# Nanobody design against a Campylobacterota anti-sigma factor antagonist

The site on this Campylobacterota anti-sigma factor antagonist posed a mixed chemical problem: a binder had to cover hydrophobic side chains while satisfying the charged groups, amides and backbone around them.

Target sequence: MSISTTDLKKSKKITLLVQKFDVSNMQEIKQKINKEIKSKNSDIVIDLSFVSFLDSSGLSVLIATFKQLNAKKKKLQLCGLQEQPLELLKITQLHKIFTVINDCNSVQ

Starting nanobody: QVQLVESGGGPVEAGGSLRLSCAASGRTGNILYMAWFRQAPGKEREFLSVLRWINGYTSIADSVKGRFTMSRDPAKITVYLQMNGLKPEDTAVYYCAAFDARYSSSHGVGFDFQDWGQGTQVTVSS

Here is the predicted structure of the unmutated complex.
Amino acid sequence: MSISTTDLKKSKKITLLVQKFDVSNMQEIKQKINKEIKSKNSDIVIDLSFVSFLDSSGLSVLIATFKQLNAKKKKLQLCGLQEQPLELLKITQLHKIFTVINDCNSVQ
Amino acid sequence: QVQLVESGGGPVEAGGSLRLSCAASGRTGNILYMAWFRQAPGKEREFLSVLRWINGYTSIADSVKGRFTMSRDPAKITVYLQMNGLKPEDTAVYYCAAFDARYSSSHGVGFDFQDWGQGTQVTVSS
Repeated sequence: MSISTTDLKKSKKITLLVQKFDVSNMQEIKQKINKEIKSKNSDIVIDLSFVSFLDSSGLSVLIATFKQLNAKKKKLQLCGLQEQPLELLKITQLHKIFTVINDCNSVQ
Repeated sequence: QVQLVESGGGPVEAGGSLRLSCAASGRTGNILYMAWFRQAPGKEREFLSVLRWINGYTSIADSVKGRFTMSRDPAKITVYLQMNGLKPEDTAVYYCAAFDARYSSSHGVGFDFQDWGQGTQVTVSS
């Protein structure tokens, strides 16, 4: 099992249940996220609280998710970023594109 | 080296509740995550829940969402699994696991936990 889902008041939260989000699992996670987007027309929160490592493959899934939701006029939020994944977003300047929330408990 | 000891299992009637405990000892200062798993006879080990140790944030598997909750007591270095609405299909050995930040996990589908308890039997009768 690589994801878990939670229905919030205004959005659906998808929690990544992997220590690393990288080339080894990006295809599986991408497919599961796509199923959740297709099954529900809502804003999406990706919970990265348990992800200690993110590489360019994992990042490509987040970019694809953002583009897919934007095409449906829906928002993507990221929450719970640990140090290395946040550093990757800053180095790539994607922190300016993604909505980053520190506390996953504060999302609605 | 983290030692994990589960307790609180046993027989319970369907619809009942149990609270499992897992006390951690030894070199616990670098625990990043703690988790609950179970294994029913003839089945693969099933992930149930994970807790991020520094702040107690948890996630629960879809299969038990709404019935099971995970929590911690940081003073006792202990995690709990509260199990409500138990069903015969919940019958299994329940394991606690810990992930130490110093270990390099090399194979990354799911969680690759290094320390495991011996397990506690939960038997749910109809």

All structures and binding outcomes here were computed, with no affinity measurements behind them. Numbering is sequential along each chain, not by an antibody scheme. Each candidate was made by swapping binder residues in the running best, initially the starting nanobody.

## 1. Tyr33→Ser and Leu51→Tyr

Tyr33→Ser in CDR1 with Leu51→Tyr in CDR2 was predicted to impair binding severely. Tyr33 had rested against target Phe50 and hydrogen-bonded to its backbone and to target Gln82, while Leu51 only grazed Phe50. The candidate could not be placed reliably on the target, and neither swap could be blamed alone.

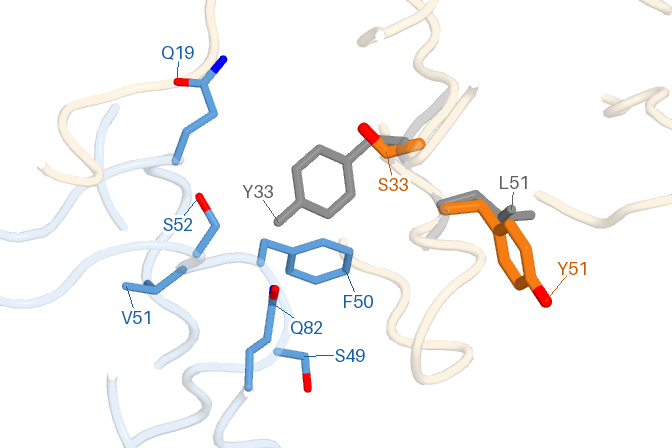
Tyr33→Ser and Leu51→Tyr, with old side chains gray, new ones orange, and target residues, including Phe50 and Gln82, blue. Only one of the repeated predictions is pictured each time, with dashes for its possible hydrogen bonds; the text goes by what most predictions agree on, which may be fewer bonds.

## 2. Ser106→Gly

Ser106→Gly in CDR3 gave no appreciable change in predicted affinity. Serine had only brushed target Lys20, and glycine brushed Gln19 and Lys20, suggesting that the hydroxyl contributed little here. Serine stayed.

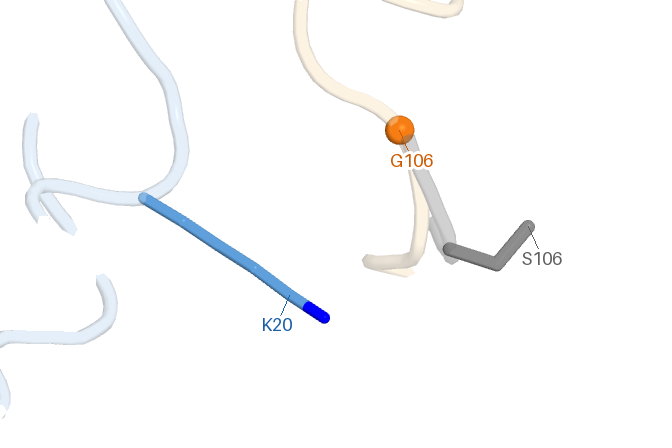
Ser106→Gly beside target Lys20.

## 3. Tyr57→Lys

With Tyr57→Lys in CDR2, the binder likely ranked far below the running best. Tyrosine had hydrogen-bonded to target Lys13 and Asp47 and lain against Asp47, Ser49, Phe50, Cys104 and Asn105. No convincing complex emerged, plausibly because lysine lacked the broad ring and brought positive charge near target Lys13.

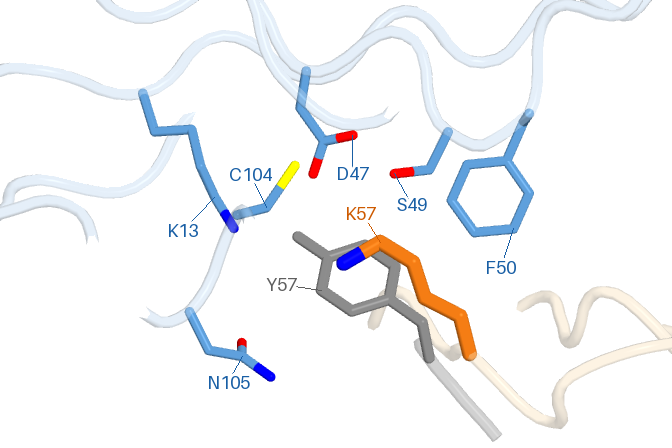
Tyr57→Lys among target Lys13, Asp47, Phe50 and their neighbors.

## 4. Arg52→Gly

Arg52→Gly in CDR2 was predicted to weaken binding greatly. Arginine had packed against target Phe50 and Gln82, and the candidate had no dependable binding position. Glycine removed that packing surface and may also have loosened the loop.

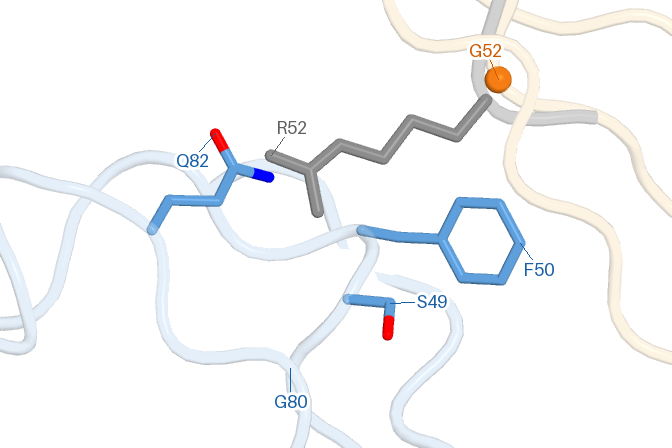
Arg52→Gly near target Ser49, Phe50, Gly80 and Gln82.

## 5. Tyr33→Phe and Tyr57→Asn

Tyr33→Phe with Tyr57→Asn brought a large loss in computed affinity. The first swap removed a hydroxyl near the target's Phe50 backbone and Gln82; the second removed the ring reaching toward target Lys13 and Asp47. The complex was too uncertain to interpret, and either loss could have mattered.

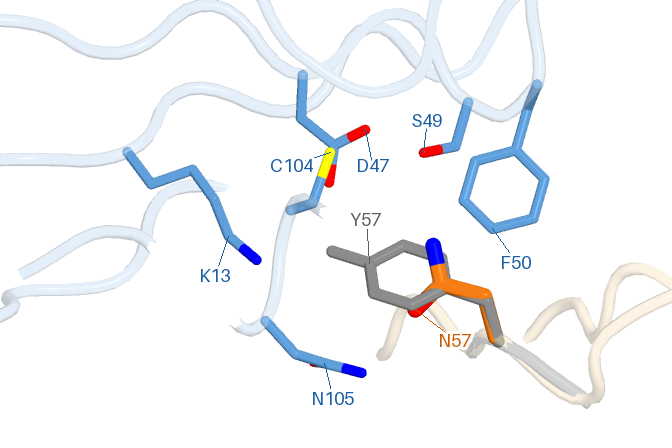
Tyr57→Asn near target Lys13, Asp47 and Phe50.

## 6. Phe111→Tyr

With Phe111→Tyr in CDR3, the binder likely ranked alongside the running best. Phenylalanine had covered target Leu17, Val18, Gln19 and Phe50, whereas tyrosine made no lasting contact. New hydrogen bonds may have compensated, joining binder Lys65 to target Thr6 and the binder's Ser105 backbone to target Gln19 and Lys20. The swap was not kept.

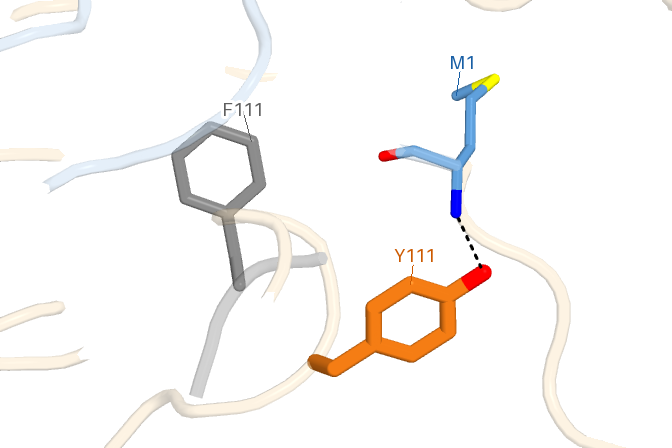
Phe111→Tyr with target Met1.

## 7. Val50→Ser

Val50→Ser in CDR2 was computed to impair binding badly. The binder's valine had offered a nonpolar surface to target Phe50. Small, polar serine presumably suited that ring poorly, although no reliable complex was available to show this.

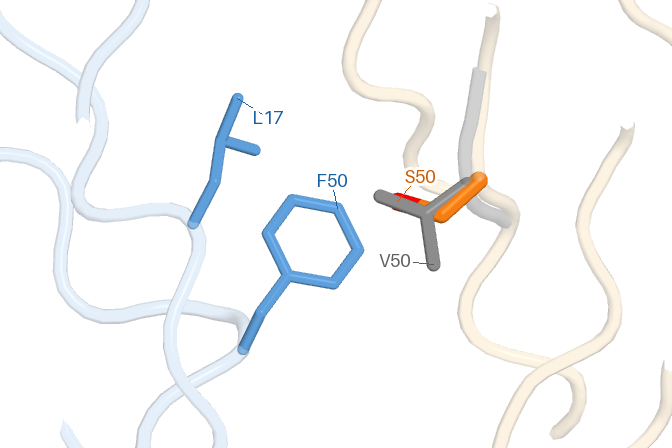
Val50→Ser beside target Leu17 and Phe50.

## 8. Leu51→Lys and Phe111→Ile

Leu51→Lys with Phe111→Ile produced a steep fall in predicted affinity. Isoleucine replaced the ring covering target Leu17 through Gln19 and Phe50, while lysine put charge at a position that scarcely met the target. The binding geometry was unresolved, and the two effects could not be separated.

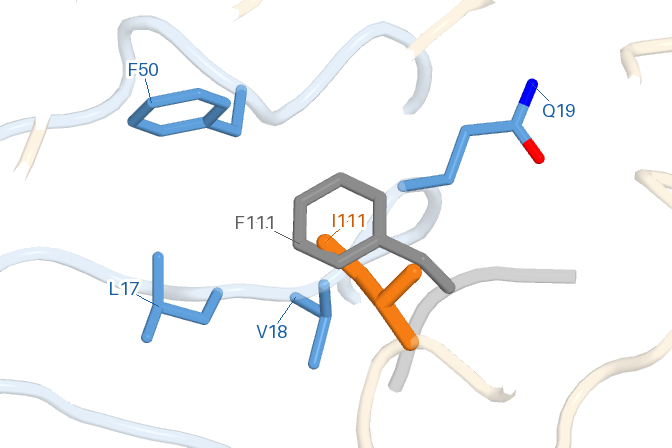
Phe111→Ile near target Leu17, Val18, Gln19 and Phe50.

## 9. Tyr57→Met and Phe113→Ile

With Tyr57→Met and Phe113→Ile, the binder likely fell far below the running best. No trustworthy placement emerged. Methionine could not reproduce tyrosine's hydrogen bonds to target Lys13 and Asp47, a possible cause consistent with the lysine and asparagine candidates. Phe113 in CDR3 had no persistent target contact, but might have supported its loop.

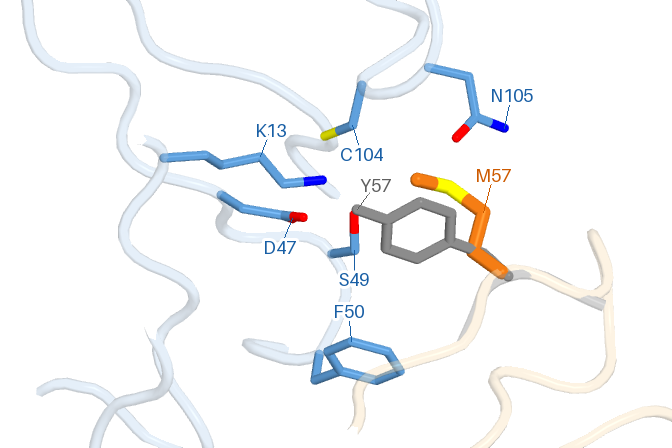
Tyr57→Met near target Lys13, Asp47 and Phe50.

## 10. Ile54→Asp and Thr58→Ser

Ile54→Asp with Thr58→Ser, both in CDR2, was predicted to improve binding. Before and after, position 54 made no steady contact and position 58 only skimmed target Phe50. Binder Arg52, however, gained a hydrogen bond to the target's Ser49 backbone, suggesting a small adjustment of the loop. Neither swap was isolated, and both entered the running best.

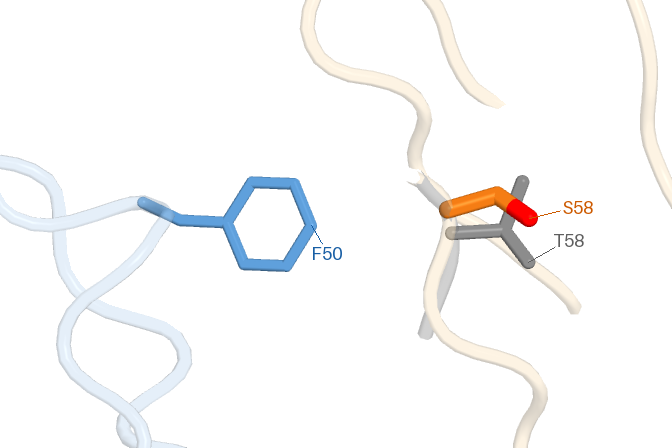
Thr58→Ser beside target Phe50.

## 11. Leu51→Arg

Leu51→Arg caused a large loss in modelled affinity. Leucine's marginal contact with target Phe50 did not explain why no credible complex remained. Since candidates with tyrosine or lysine here also fared badly, leucine may have supported CDR2 from within, positioning the binder's neighboring Val50 and Arg52.

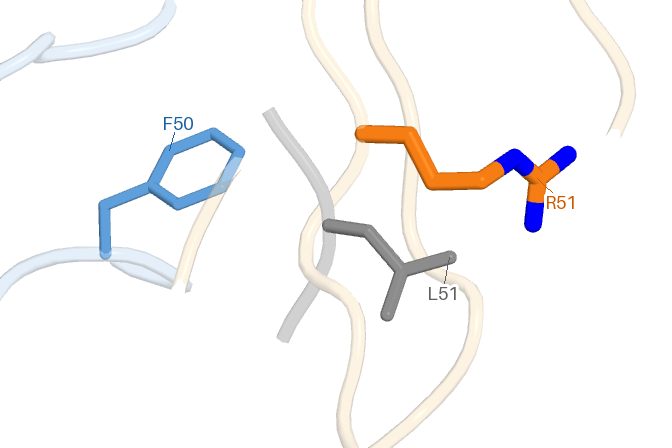
Leu51→Arg beside target Phe50.

## 12. Tyr33→Phe

With Tyr33→Phe alone, the binder likely ranked below the running best. The ring still met target Phe50, but the hydrogen bonds to that residue's backbone and to Gln82 disappeared. Binder Phe47, Ser59 and Ile60 gained contacts with target Ser4, Thr15 and Thr6, respectively, apparently too little to offset the missing hydroxyl.

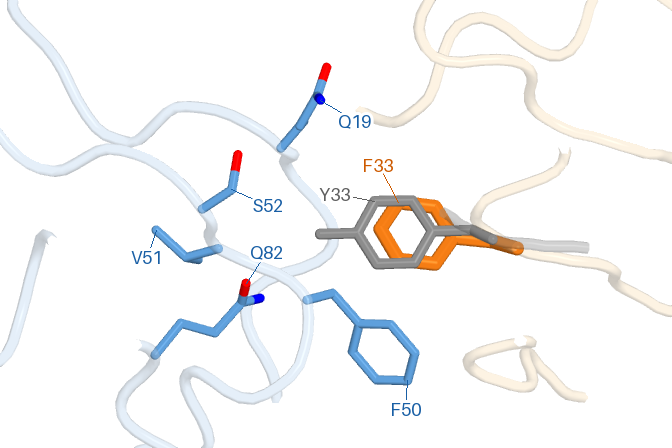
Tyr33→Phe near target Gln19, Phe50 and Gln82.

## 13. His107→Asp

His107→Asp in CDR3 was predicted to strengthen binding. Neither residue held a steady target contact in this comparison, so the effect appeared indirect. Hydrogen bonds were gained between binder Lys65 and target Ser4, and between the binder's Ser105 backbone and target Lys20. Aspartate may have altered the loop's shape or electrostatics, and it was carried forward.

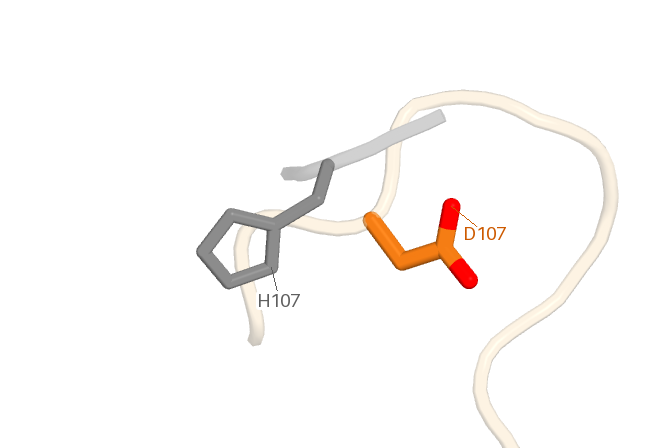
His107→Asp, with no target residue near enough to draw.

## 14. Tyr33→Leu

Tyr33→Leu led to a large drop in predicted affinity. Leucine still touched target Phe50 but made neither of tyrosine's hydrogen bonds. Binder Arg52 lost a bond to the target's Gly80 backbone, while framework Asp62 and Lys65 traded bonds to target Ser4 for contacts with Thr5 and Thr6. Together with phenylalanine's milder loss, this suggested that both ring and hydroxyl mattered.

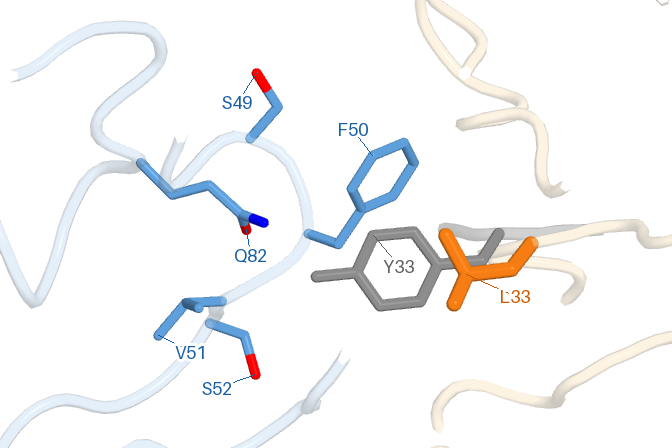
Tyr33→Leu near target Ser49, Phe50 and Gln82.

## 15. Gly108→Leu

With Gly108→Leu in CDR3, the binder likely ranked above the running best. Glycine's backbone had hydrogen-bonded to target Asn25. Leucine instead packed against target Leu17, Val18 and Gln19 and formed a backbone-to-backbone hydrogen bond with Leu17.

Nearby, binder Ser105 exchanged its earlier Lys20 bond for backbone pairing with target Gln19 and Lys20, and binder Ser106 settled against target Asn25. Binder Phe111 gave up target Leu17 and Val18. Leucine seemed to take over that hydrophobic patch while aligning the loop with the target's backbone, and the swap was kept.

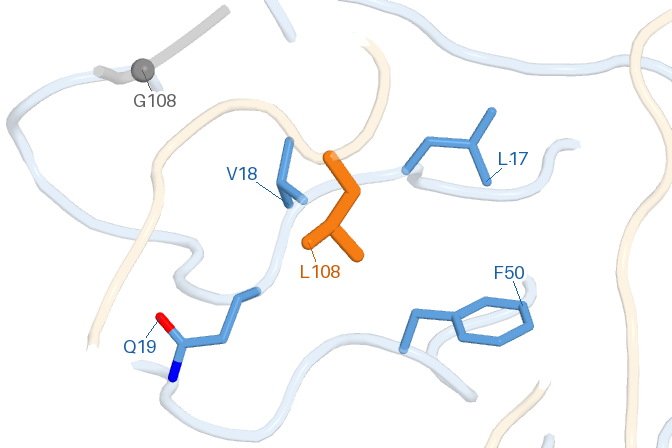
Gly108→Leu with target Leu17, Val18, Gln19 and Phe50.

## 16. Ser59→Asn and Ser105→Ile

Ser59→Asn in CDR2 with Ser105→Ile in CDR3 was computed to impair binding severely. Asparagine kept serine's contact with target Phe50 and added Leu17. Isoleucine only grazed target Gln19 and Lys20, losing the backbone hydrogen bonds, and binder Ser106 no longer packed against target Asn25. The bulky, branched side chain may have disrupted the pairing, though neither swap was tested alone.

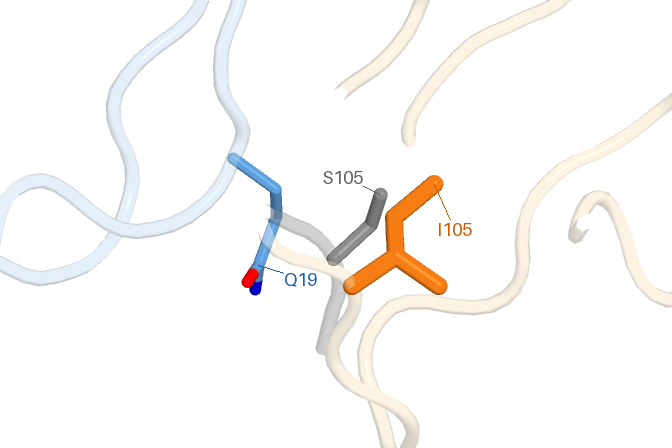
Ser105→Ile beside target Gln19.

## 17. Arg52→Lys and Ser105→Trp

Arg52→Lys with Ser105→Trp gave a large loss in expected affinity. Arginine had hydrogen-bonded to the backbone of target Ser49 and Gly80 and packed against Phe50 and Gln82; lysine kept the charge without the flat, multi-donor guanidinium group. Tryptophan added bulk where serine had paired with target Gln19 and Lys20. Without a reliable complex, either swap remained a possible cause.

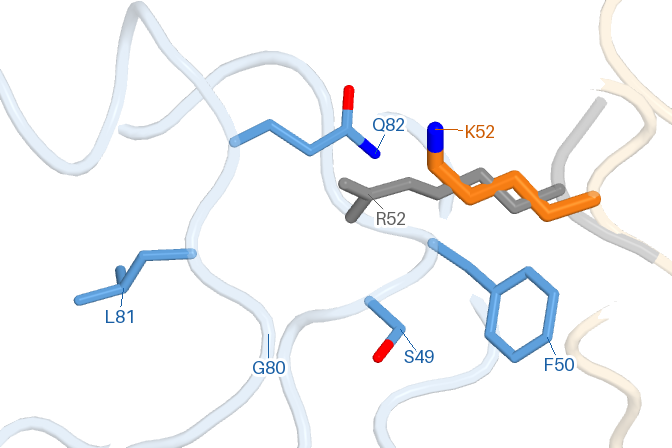
Arg52→Lys near target Ser49, Phe50, Gly80 and Gln82.

## The best design and what the target wanted

Final sequence: QVQLVESGGGPVEAGGSLRLSCAASGRTGNILYMAWFRQAPGKEREFLSVLRWDNGYSSIADSVKGRFTMSRDPAKITVYLQMNGLKPEDTAVYYCAAFDARYSSSDLVGFDFQDWGQGTQVTVSS

The best design carried Ile54→Asp, Thr58→Ser, His107→Asp and Gly108→Leu. It was predicted to bind far better than the starting nanobody, with a confidently modelled interface. In that complex, binder Asp107 also reached target Met1, and binder Val109 lay against target Ser2 and Leu17.

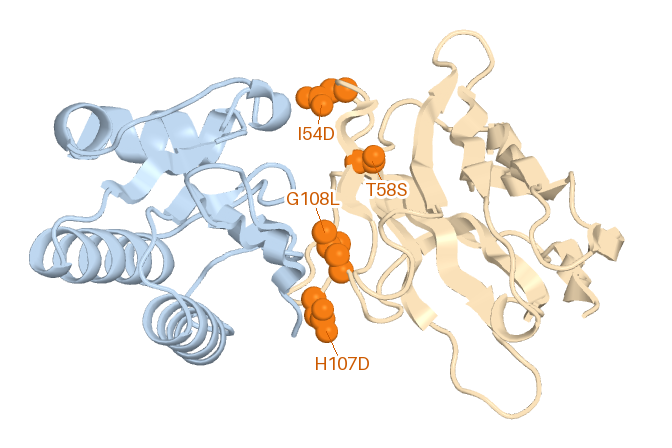
The final complex, with the target pale blue, the binder pale orange and the changed side chains as orange spheres.

The predictions favored enclosing target Phe50 with side chains that combined packing and hydrogen bonding. On the binder, that meant tyrosine at 33 for the target's Phe50 backbone and Gln82, tyrosine at 57 for target Lys13 and Asp47, and arginine at 52 for the target's Ser49 and Gly80 backbone. Nonpolar binder Val50 completed the enclosure, with Leu51 as a probable internal support.

Along target Leu17 through Lys20, they favored a hydrophobic leucine at binder position 108 and a small serine at 105, both pairing backbone to backbone. Framework Asp62 and Lys65 added polar contacts with target Ser4 through Thr6.

The predictions argued against removing either tyrosine, stripping the side chain from Arg52, making binder position 50 polar or charging position 51. Bulk at 105 also looked unfavorable, although that evidence came only from paired swaps.